The target is a GlnR/MerR family transcription regulator from Listeriaceae, possibly a single domain of it.

Target sequence: MYRIGEFAEMTGLTKETLRYYAQIELLTPVFVEPRNKYSYYDNNSFLVARLLVYLRRFDFSIQEMLMVVHDRSLDELEEILKEKKVALRQQIVDTEAIISEIDGFLEMEE

Starting nanobody, numbered sequentially: QVQLVESGGGLVQPGRSLRLSCAASGYTSNFLLVAWYRQAPGKQRELVASILFFGFTSYADSVKGRFTISRDNGKNTVYLQMNSLKPEDTAVYYCNVGEKRYWGQGTQVTVSS

Here is the predicted structure of the unmutated complex.
Amino acid sequence: MYRIGEFAEMTGLTKETLRYYAQIELLTPVFVEPRNKYSYYDNNSFLVARLLVYLRRFDFSIQEMLMVVHDRSLDELEEILKEKKVALRQQIVDTEAIISEIDGFLEMEE
Amino acid sequence: QVQLVESGGGLVQPGRSLRLSCAASGYTSNFLLVAWYRQAPGKQRELVASILFFGFTSYADSVKGRFTISRDNGKNTVYLQMNSLKPEDTAVYYCNVGEKRYWGQGTQVTVSS
Repeated sequence: MYRIGEFAEMTGLTKETLRYYAQIELLTPVFVEPRNKYSYYDNNSFLVARLLVYLRRFDFSIQEMLMVVHDRSLDELEEILKEKKVALRQQIVDTEAIISEIDGFLEMEE
Repeated sequence: QVQLVESGGGLVQPGRSLRLSCAASGYTSNFLLVAWYRQAPGKQRELVASILFFGFTSYADSVKGRFTISRDNGKNTVYLQMNSLKPEDTAVYYCNVGEKRYWGQGTQVTVSS
């Protein structure tokens, strides 16, 4: 079992993020000690946290992450992943267009 | 609704191997996390190994390098390959799928010289 400080170091999540995830039931402690209010996480918590870090990197919203954790539909997860991939490809196209506009401005420099 | 059947337990000598199976039936949802737990007599149930639907795995320190959790192509069966078994691995092994309320009946593993 891991306390929230150790778990934050293991996952790369801040304690603030972990408290927020517990509040919205995205990732909750497996045990809260009644006497000292310490929150404990386990290796299952770590696997879920690791997944959530990847989903945030892929630009999943909180609502999308809640659906993945609670809905358990792999077909919907795959569709969301495809949509995120398309959005990322569009961002590349948009960024390349901006670079080209900058090049045009630089060519006008005189 | 969800029925879990553990199998593959038995009596073996130290150093031998066993392969446990956890088959889920009755409801064919894709489970986010599947875990193996074990409970020795008079002890608390402890987490042994876990697998996420993307194939991420985690193991208790006491079994790392000896046990391997895996999932079949149908995603209805999860396996625990237990190699280099020790007397301290003696326990009833349980699988748990999805939420904590879905438990199997358990399968006894006894490692005795």

All structures and binding outcomes here are predictions from modeled complexes, not measurements.

## Candidate 1: E99W

Problem: The starting nanobody is the first reference. Its Glu99, in CDR3, grazes target Arg72. What does the mutation E99W do?

Solution: Computed binding goes down sharply, and no reliable pose emerges. The bulky indole may not fit beside Arg72.

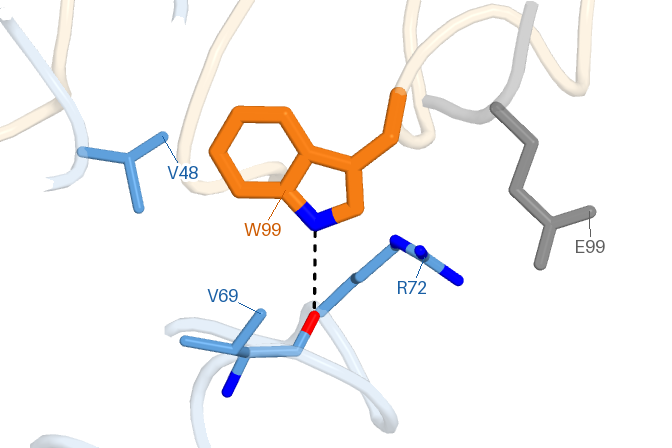
E99W near target Val48, Val69 and Arg72, with the old side chain gray, the new one orange and target residues blue. Dashes in these pictures mark polar contacts in a single prediction; the text counts only contacts that most of the models share.

## Candidate 2: N30E

Problem: Binder Asn30, in CDR1, rests against target Leu74. How does N30E fare?

Solution: Predicted affinity is far lower, and the model cannot place the binder confidently. A longer, charged side chain may be unwelcome against leucine.

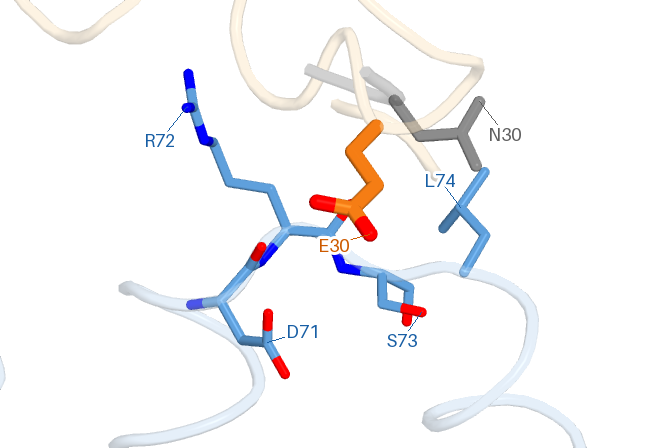
N30E, overlaid on the reference pose, near target Arg72, Ser73 and Leu74.

## Candidate 3: L52F

Problem: Binder Leu52, in CDR2, contacts Leu47 on a target helix. What follows from L52F?

Solution: Predicted binding is much weaker, with no dependable pose. Phenylalanine is also hydrophobic, so its size or flat shape is the likely trouble.

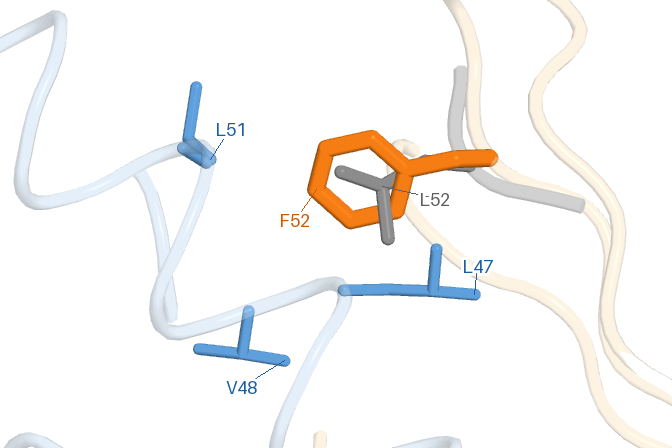
L52F near target Leu47, Val48 and Leu51.

## Candidate 4: S58F

Problem: Binder Ser58, in CDR2, also lies against target Leu47. What about S58F?

Solution: This candidate is less likely to bind, by the model, and its placement is uncertain. There may be too little room for a ring.

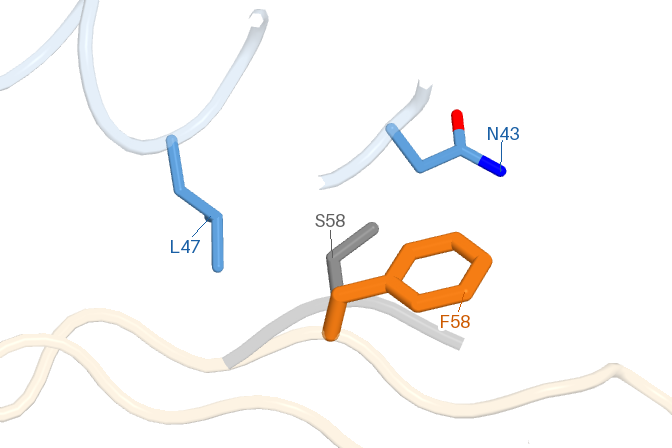
S58F near target Asn43 and Leu47.

## Candidate 5: S29G

Problem: Binder Ser29, in CDR1, makes no consistent contact with the target. Does S29G matter?

Solution: Predicted affinity is about the same. Glycine makes no lasting contact either, so the reference stays.

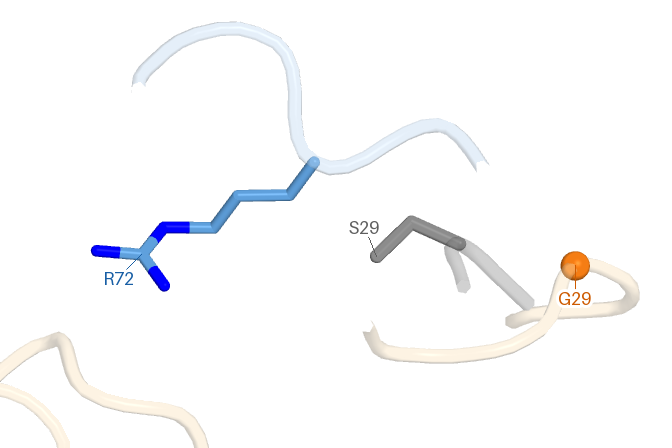
S29G near target Arg72.

## Candidate 6: L52I

Problem: L52I moves the branch point of the binder side chain that touches target Leu47. What is the effect?

Solution: Computed binding goes up, and this becomes the reference. Ile52 reaches target Leu47, Val48 and Leu51, while binder Phe53 gains target Leu81. Isoleucine is the same size as leucine, so its shape probably fits this hydrophobic helix face better.

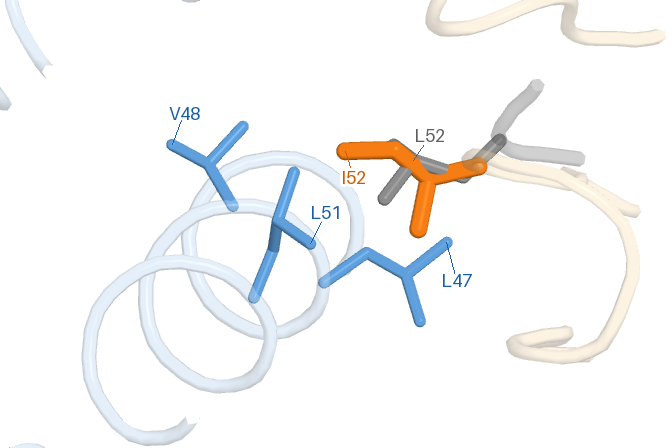
L52I near target Leu47, Val48 and Leu51.

## Candidate 7: F53W

Problem: Binder Phe53, in CDR2, sits against target Leu74, Leu77 and Leu81. How does F53W compare?

Solution: Predicted binding is essentially unchanged, so the mutation is not kept. Trp53 adds target Leu51, and binder Leu32 gains target Val68. However, binder Leu32 and Glu99 lose their packing against target Arg72, and Leu32 its backbone hydrogen bond there. Gains and losses may cancel.

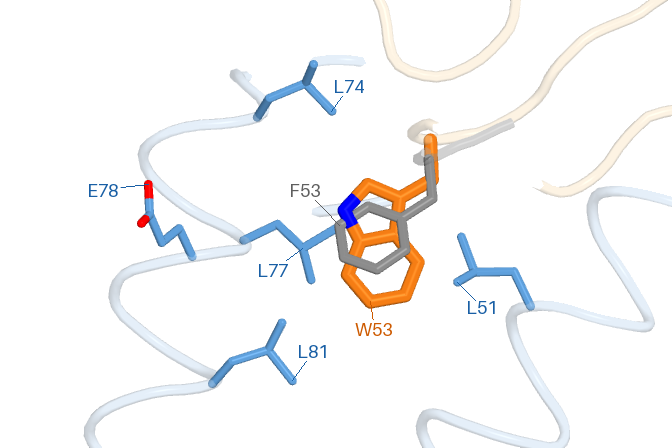
F53W near target Leu51, Leu74, Leu77 and Leu81.

## Candidate 8: L33G

Problem: Binder Leu33, in CDR1, leans on target Asn44. What happens with L33G?

Solution: The mutation is predicted to weaken binding greatly, and no clear pose is found. Glycine removes the side chain and may loosen the loop.

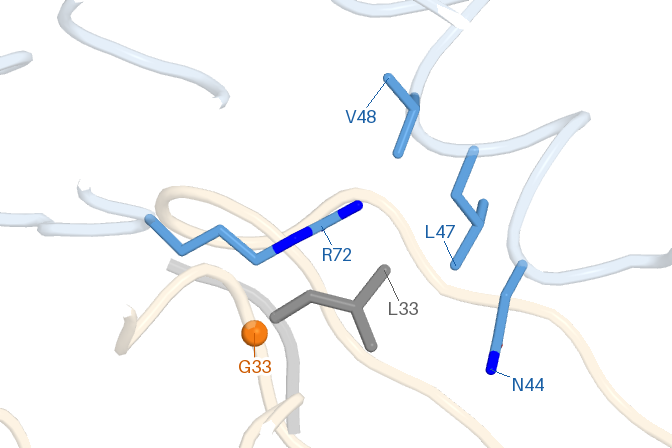
L33G, overlaid on the reference pose, near target Asn44, Leu47 and Val48.

## Candidate 9: F53M

Problem: F53M puts a flexible chain where the binder's ring meets target Leu74, Leu77 and Leu81. What results?

Solution: Computed binding holds roughly steady, and the reference stands. Met53 keeps target Leu74 and Leu77 but not Leu81, and binder Leu32 loses its backbone hydrogen bond to target Arg72. The ring appears dispensable.

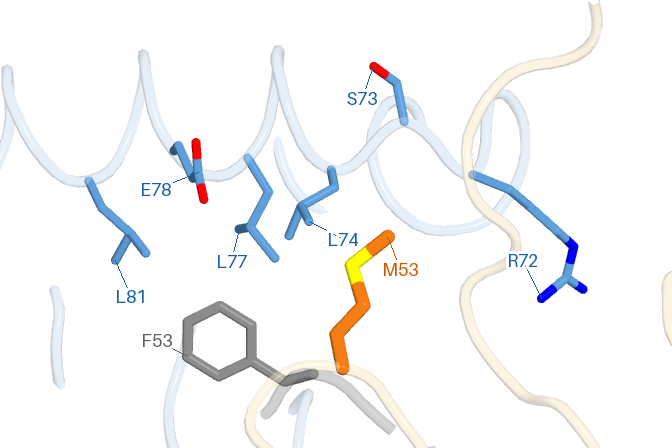
F53M near target Leu74, Leu77 and Leu81.

## Candidate 10: L33I

Problem: Binder Leu33 contacts target Asn44. How does its isomer do, in L33I?

Solution: By the model, this candidate is far less likely to bind, and its pose is unresolved. Leucine's particular shape seems to matter here, beyond its hydrophobicity.

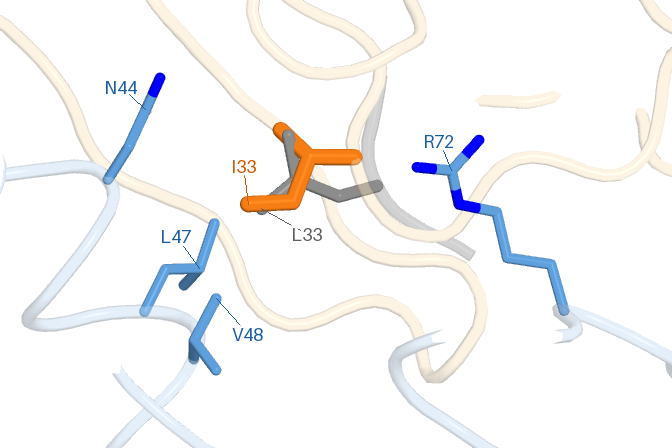
L33I near target Asn44, Leu47 and Val48.

## Candidate 11: E99Q

Problem: In the reference, binder Glu99 lies along target Arg72 and forms a salt bridge with it. What does the neutral E99Q do?

Solution: Predicted affinity hardly moves, and Glu99 stays. Gln99 has no stable target contact, so the salt bridge seems to contribute little. Tryptophan's earlier result therefore probably reflects bulk more than lost charge.

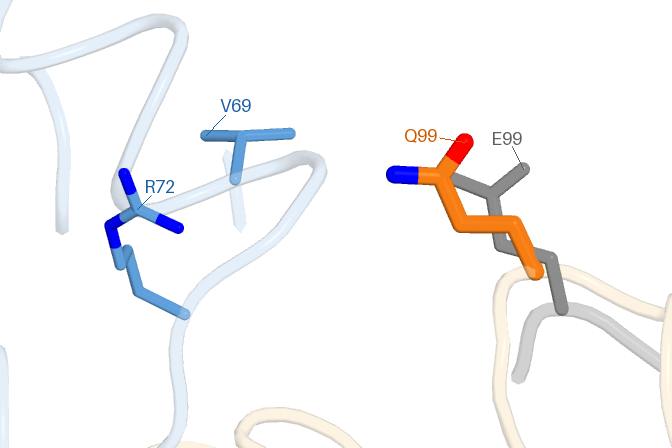
E99Q near target Val69 and Arg72.

## Candidate 12: S58R

Problem: S58R places a long, positive side chain where the binder's serine touches target Leu47. How does it fare?

Solution: Computed binding goes down steeply, without a trustworthy pose. Taken with phenylalanine, this suggests a tight spot, where charge beside a leucine may cost extra.

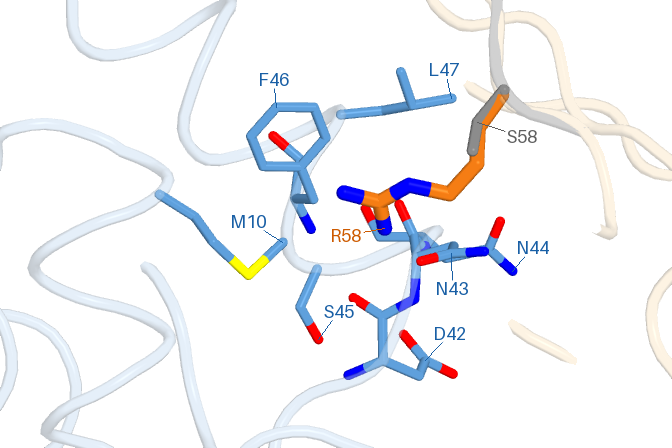
S58R, overlaid on the reference pose, near target Asp42, Asn43, Asn44 and Leu47.

## Candidate 13: F31Q

Problem: Binder Phe31, in CDR1, only brushes target Arg72 and Leu74. What comes of F31Q?

Solution: Predicted binding is stronger, and F31Q joins L52I in the reference. Gln31 touches the same residues just as lightly, and binder Glu99 stops packing against target Arg72. These contacts do not explain the gain.

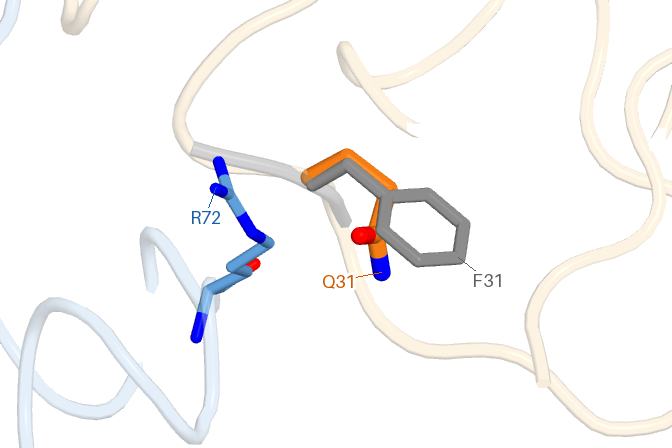
F31Q near target Arg72.

## Candidate 14: L33P

Problem: L33P introduces a rigid ring where the binder's leucine meets target Asn44. What is the result?

Solution: Predicted affinity is much lower, and the model settles on no convincing pose. Proline lacks leucine's reach and a backbone NH, so it may disturb both packing and fold.

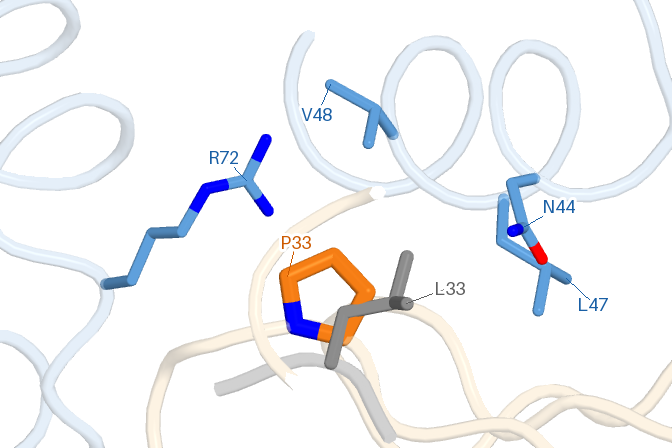
L33P, overlaid on the reference pose, near target Asn44, Leu47 and Val48.

## Candidate 15: I51M

Problem: Binder Ile51, in CDR2, makes only glancing contact with target Leu47. Does I51M change anything?

Solution: The mutation is predicted to weaken binding. Met51 remains marginal to the interface, but the binder's framework Arg71 loses contact with target Leu74. The effect may be indirect, through the nanobody's internal packing.

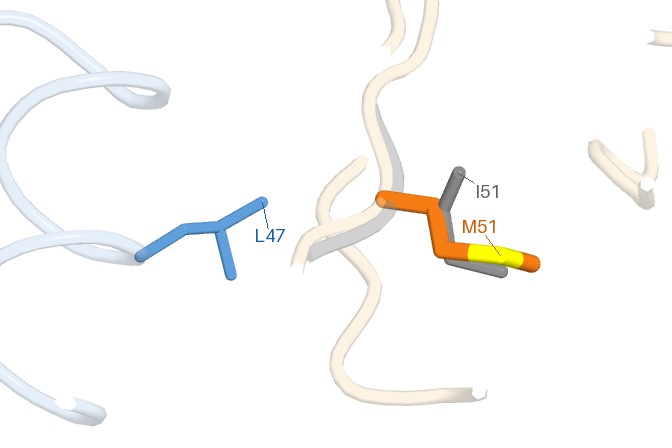
I51M near target Leu47.

## Candidate 16: L33I

Problem: Binder Leu33 still touches target Asn44. What does L33I do in a reference containing Gln31?

Solution: Computed binding again goes far down. Ile33 keeps target Asn44, but the pose shifts. Binder Phe54 gains target Leu51 and Leu77, while binder Leu32 loses target Leu51. The backbone hydrogen bonds from binder Asn30 to target Leu74 and binder Leu32 to target Arg72 both disappear. Leu33 plausibly helps hold CDR1 in register.

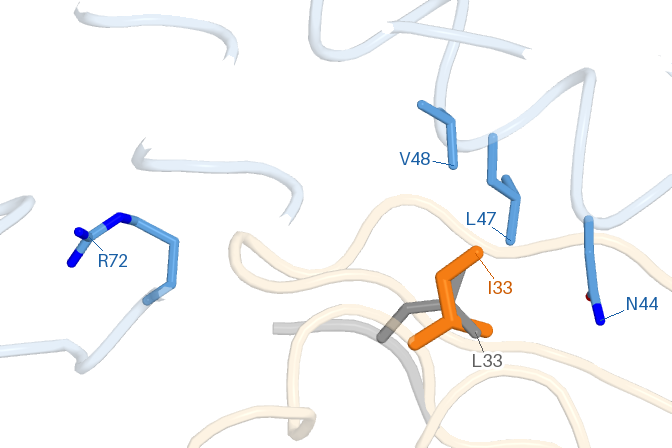
L33I near target Asn44, Leu47, Val48 and Arg72.

## Candidate 17: N30E

Problem: Binder Asn30 now both contacts target Leu74 and shares a backbone hydrogen bond with it. How does N30E do here?

Solution: Predicted binding is far weaker once more, with no reliable placement. Glutamate could make the same backbone bond, so its length or charge is the likelier cause, especially near target Asp75.

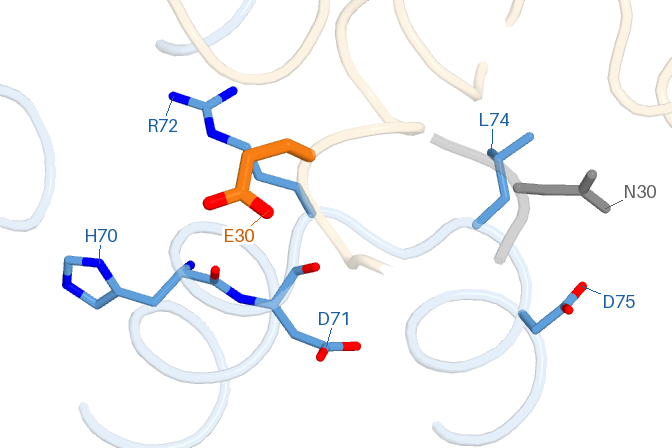
N30E, overlaid on the reference pose, near target Asp71, Arg72, Leu74 and Asp75.

## Candidate 18: F53A

Problem: F53A leaves a methyl group where the binder's ring contacts target Leu74, Leu77 and Leu81. What happens?

Solution: Computed binding goes up by a large margin, making this the reference. Ala53 touches target Leu51 instead, and neighboring binder Phe54 gains target Leu51, Tyr54 and Leu55. Removing bulk probably lets Phe54 settle against that helix, which would also explain why tryptophan and methionine brought no gain.

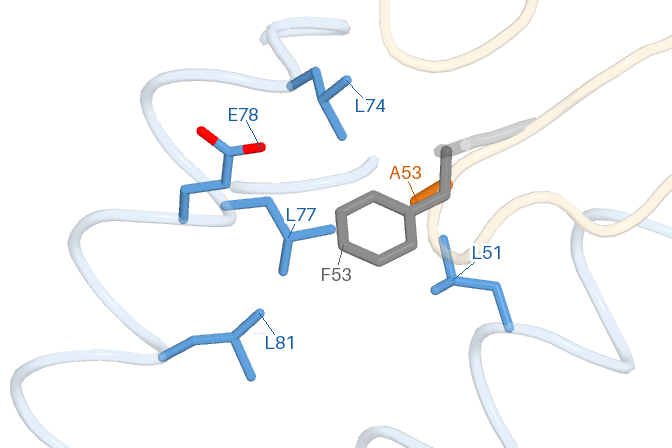
F53A near target Leu51, Leu74, Leu77 and Leu81.

## Candidate 19: S29Q

Problem: Binder Ser29 now hydrogen-bonds to target Ser73. What does S29Q do?

Solution: Predicted affinity stays about level, so Ser29 remains. Gln29 keeps the hydrogen bond and adds packing against target Ser73 and Asp75. Extra contact here apparently counts for little.

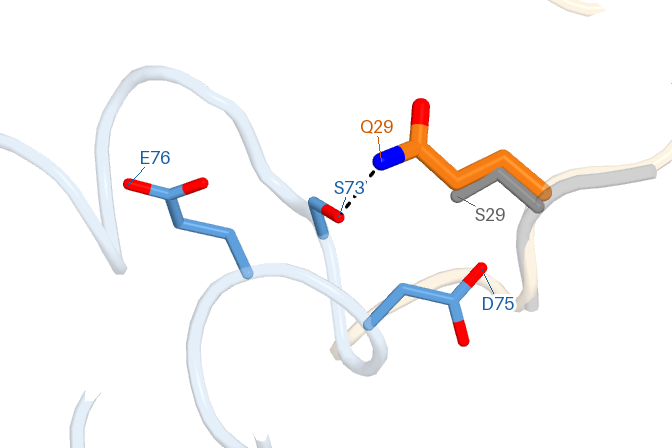
S29Q near target Ser73, Asp75 and Glu76.

## The final design

The best design is candidate 18, carrying F31Q+L52I+F53A. Its predicted binding is much stronger than the starting nanobody's, and its interface is modeled with confidence.

Final sequence: QVQLVESGGGLVQPGRSLRLSCAASGYTSNQLLVAWYRQAPGKQRELVASIIAFGFTSYADSVKGRFTISRDNGKNTVYLQMNSLKPEDTAVYYCNVGEKRYWGQGTQVTVSS

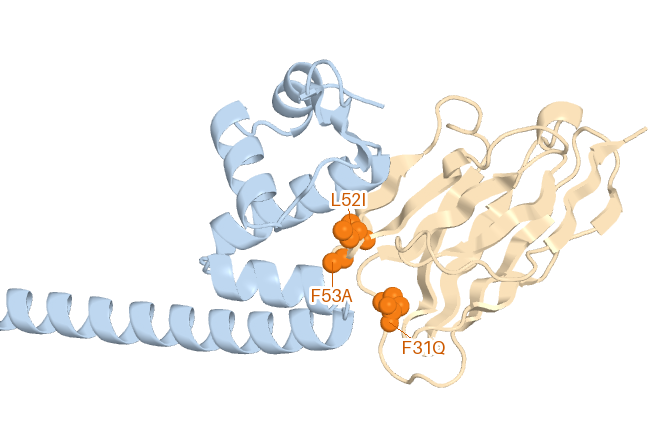
The final complex, with the target pale blue, the binder pale orange and side chains that differ from the start as orange spheres.

## What the predictions favor

The target offers a largely hydrophobic helical surface to CDR2. Binder Ile52 covers target Leu47, Val48 and Leu51, and binder Phe54 meets target Leu51, Tyr54, Leu55, Phe58 and Leu81. Binder Phe56 lies against target Arg50 and Tyr54. The predictions favor isoleucine at binder position 52, a small alanine at 53, and keeping Ile51 and Ser58.

Target Asn44 is held by hydrogen bonds from binder Tyr37 and Ser50 and by packing from binder Leu33 and Leu47. Every replacement tried for Leu33 is predicted to weaken binding greatly.

CDR1 follows the target from Arg72 to Asp75, with backbone hydrogen bonds from binder Asn30 and Leu32, and Asn30 also bonding to target Asp75. The predictions favor neutral, polar side chains here: asparagine at binder position 30 and glutamine at 31. Binder position 29 is tolerant, and the salt bridge from binder Glu99 appears optional.

On the binder, the predictions argue against glutamate at 30, phenylalanine at 52, large side chains at 58 and tryptophan at 99. Overall, they favor close-fitting shape over added bulk.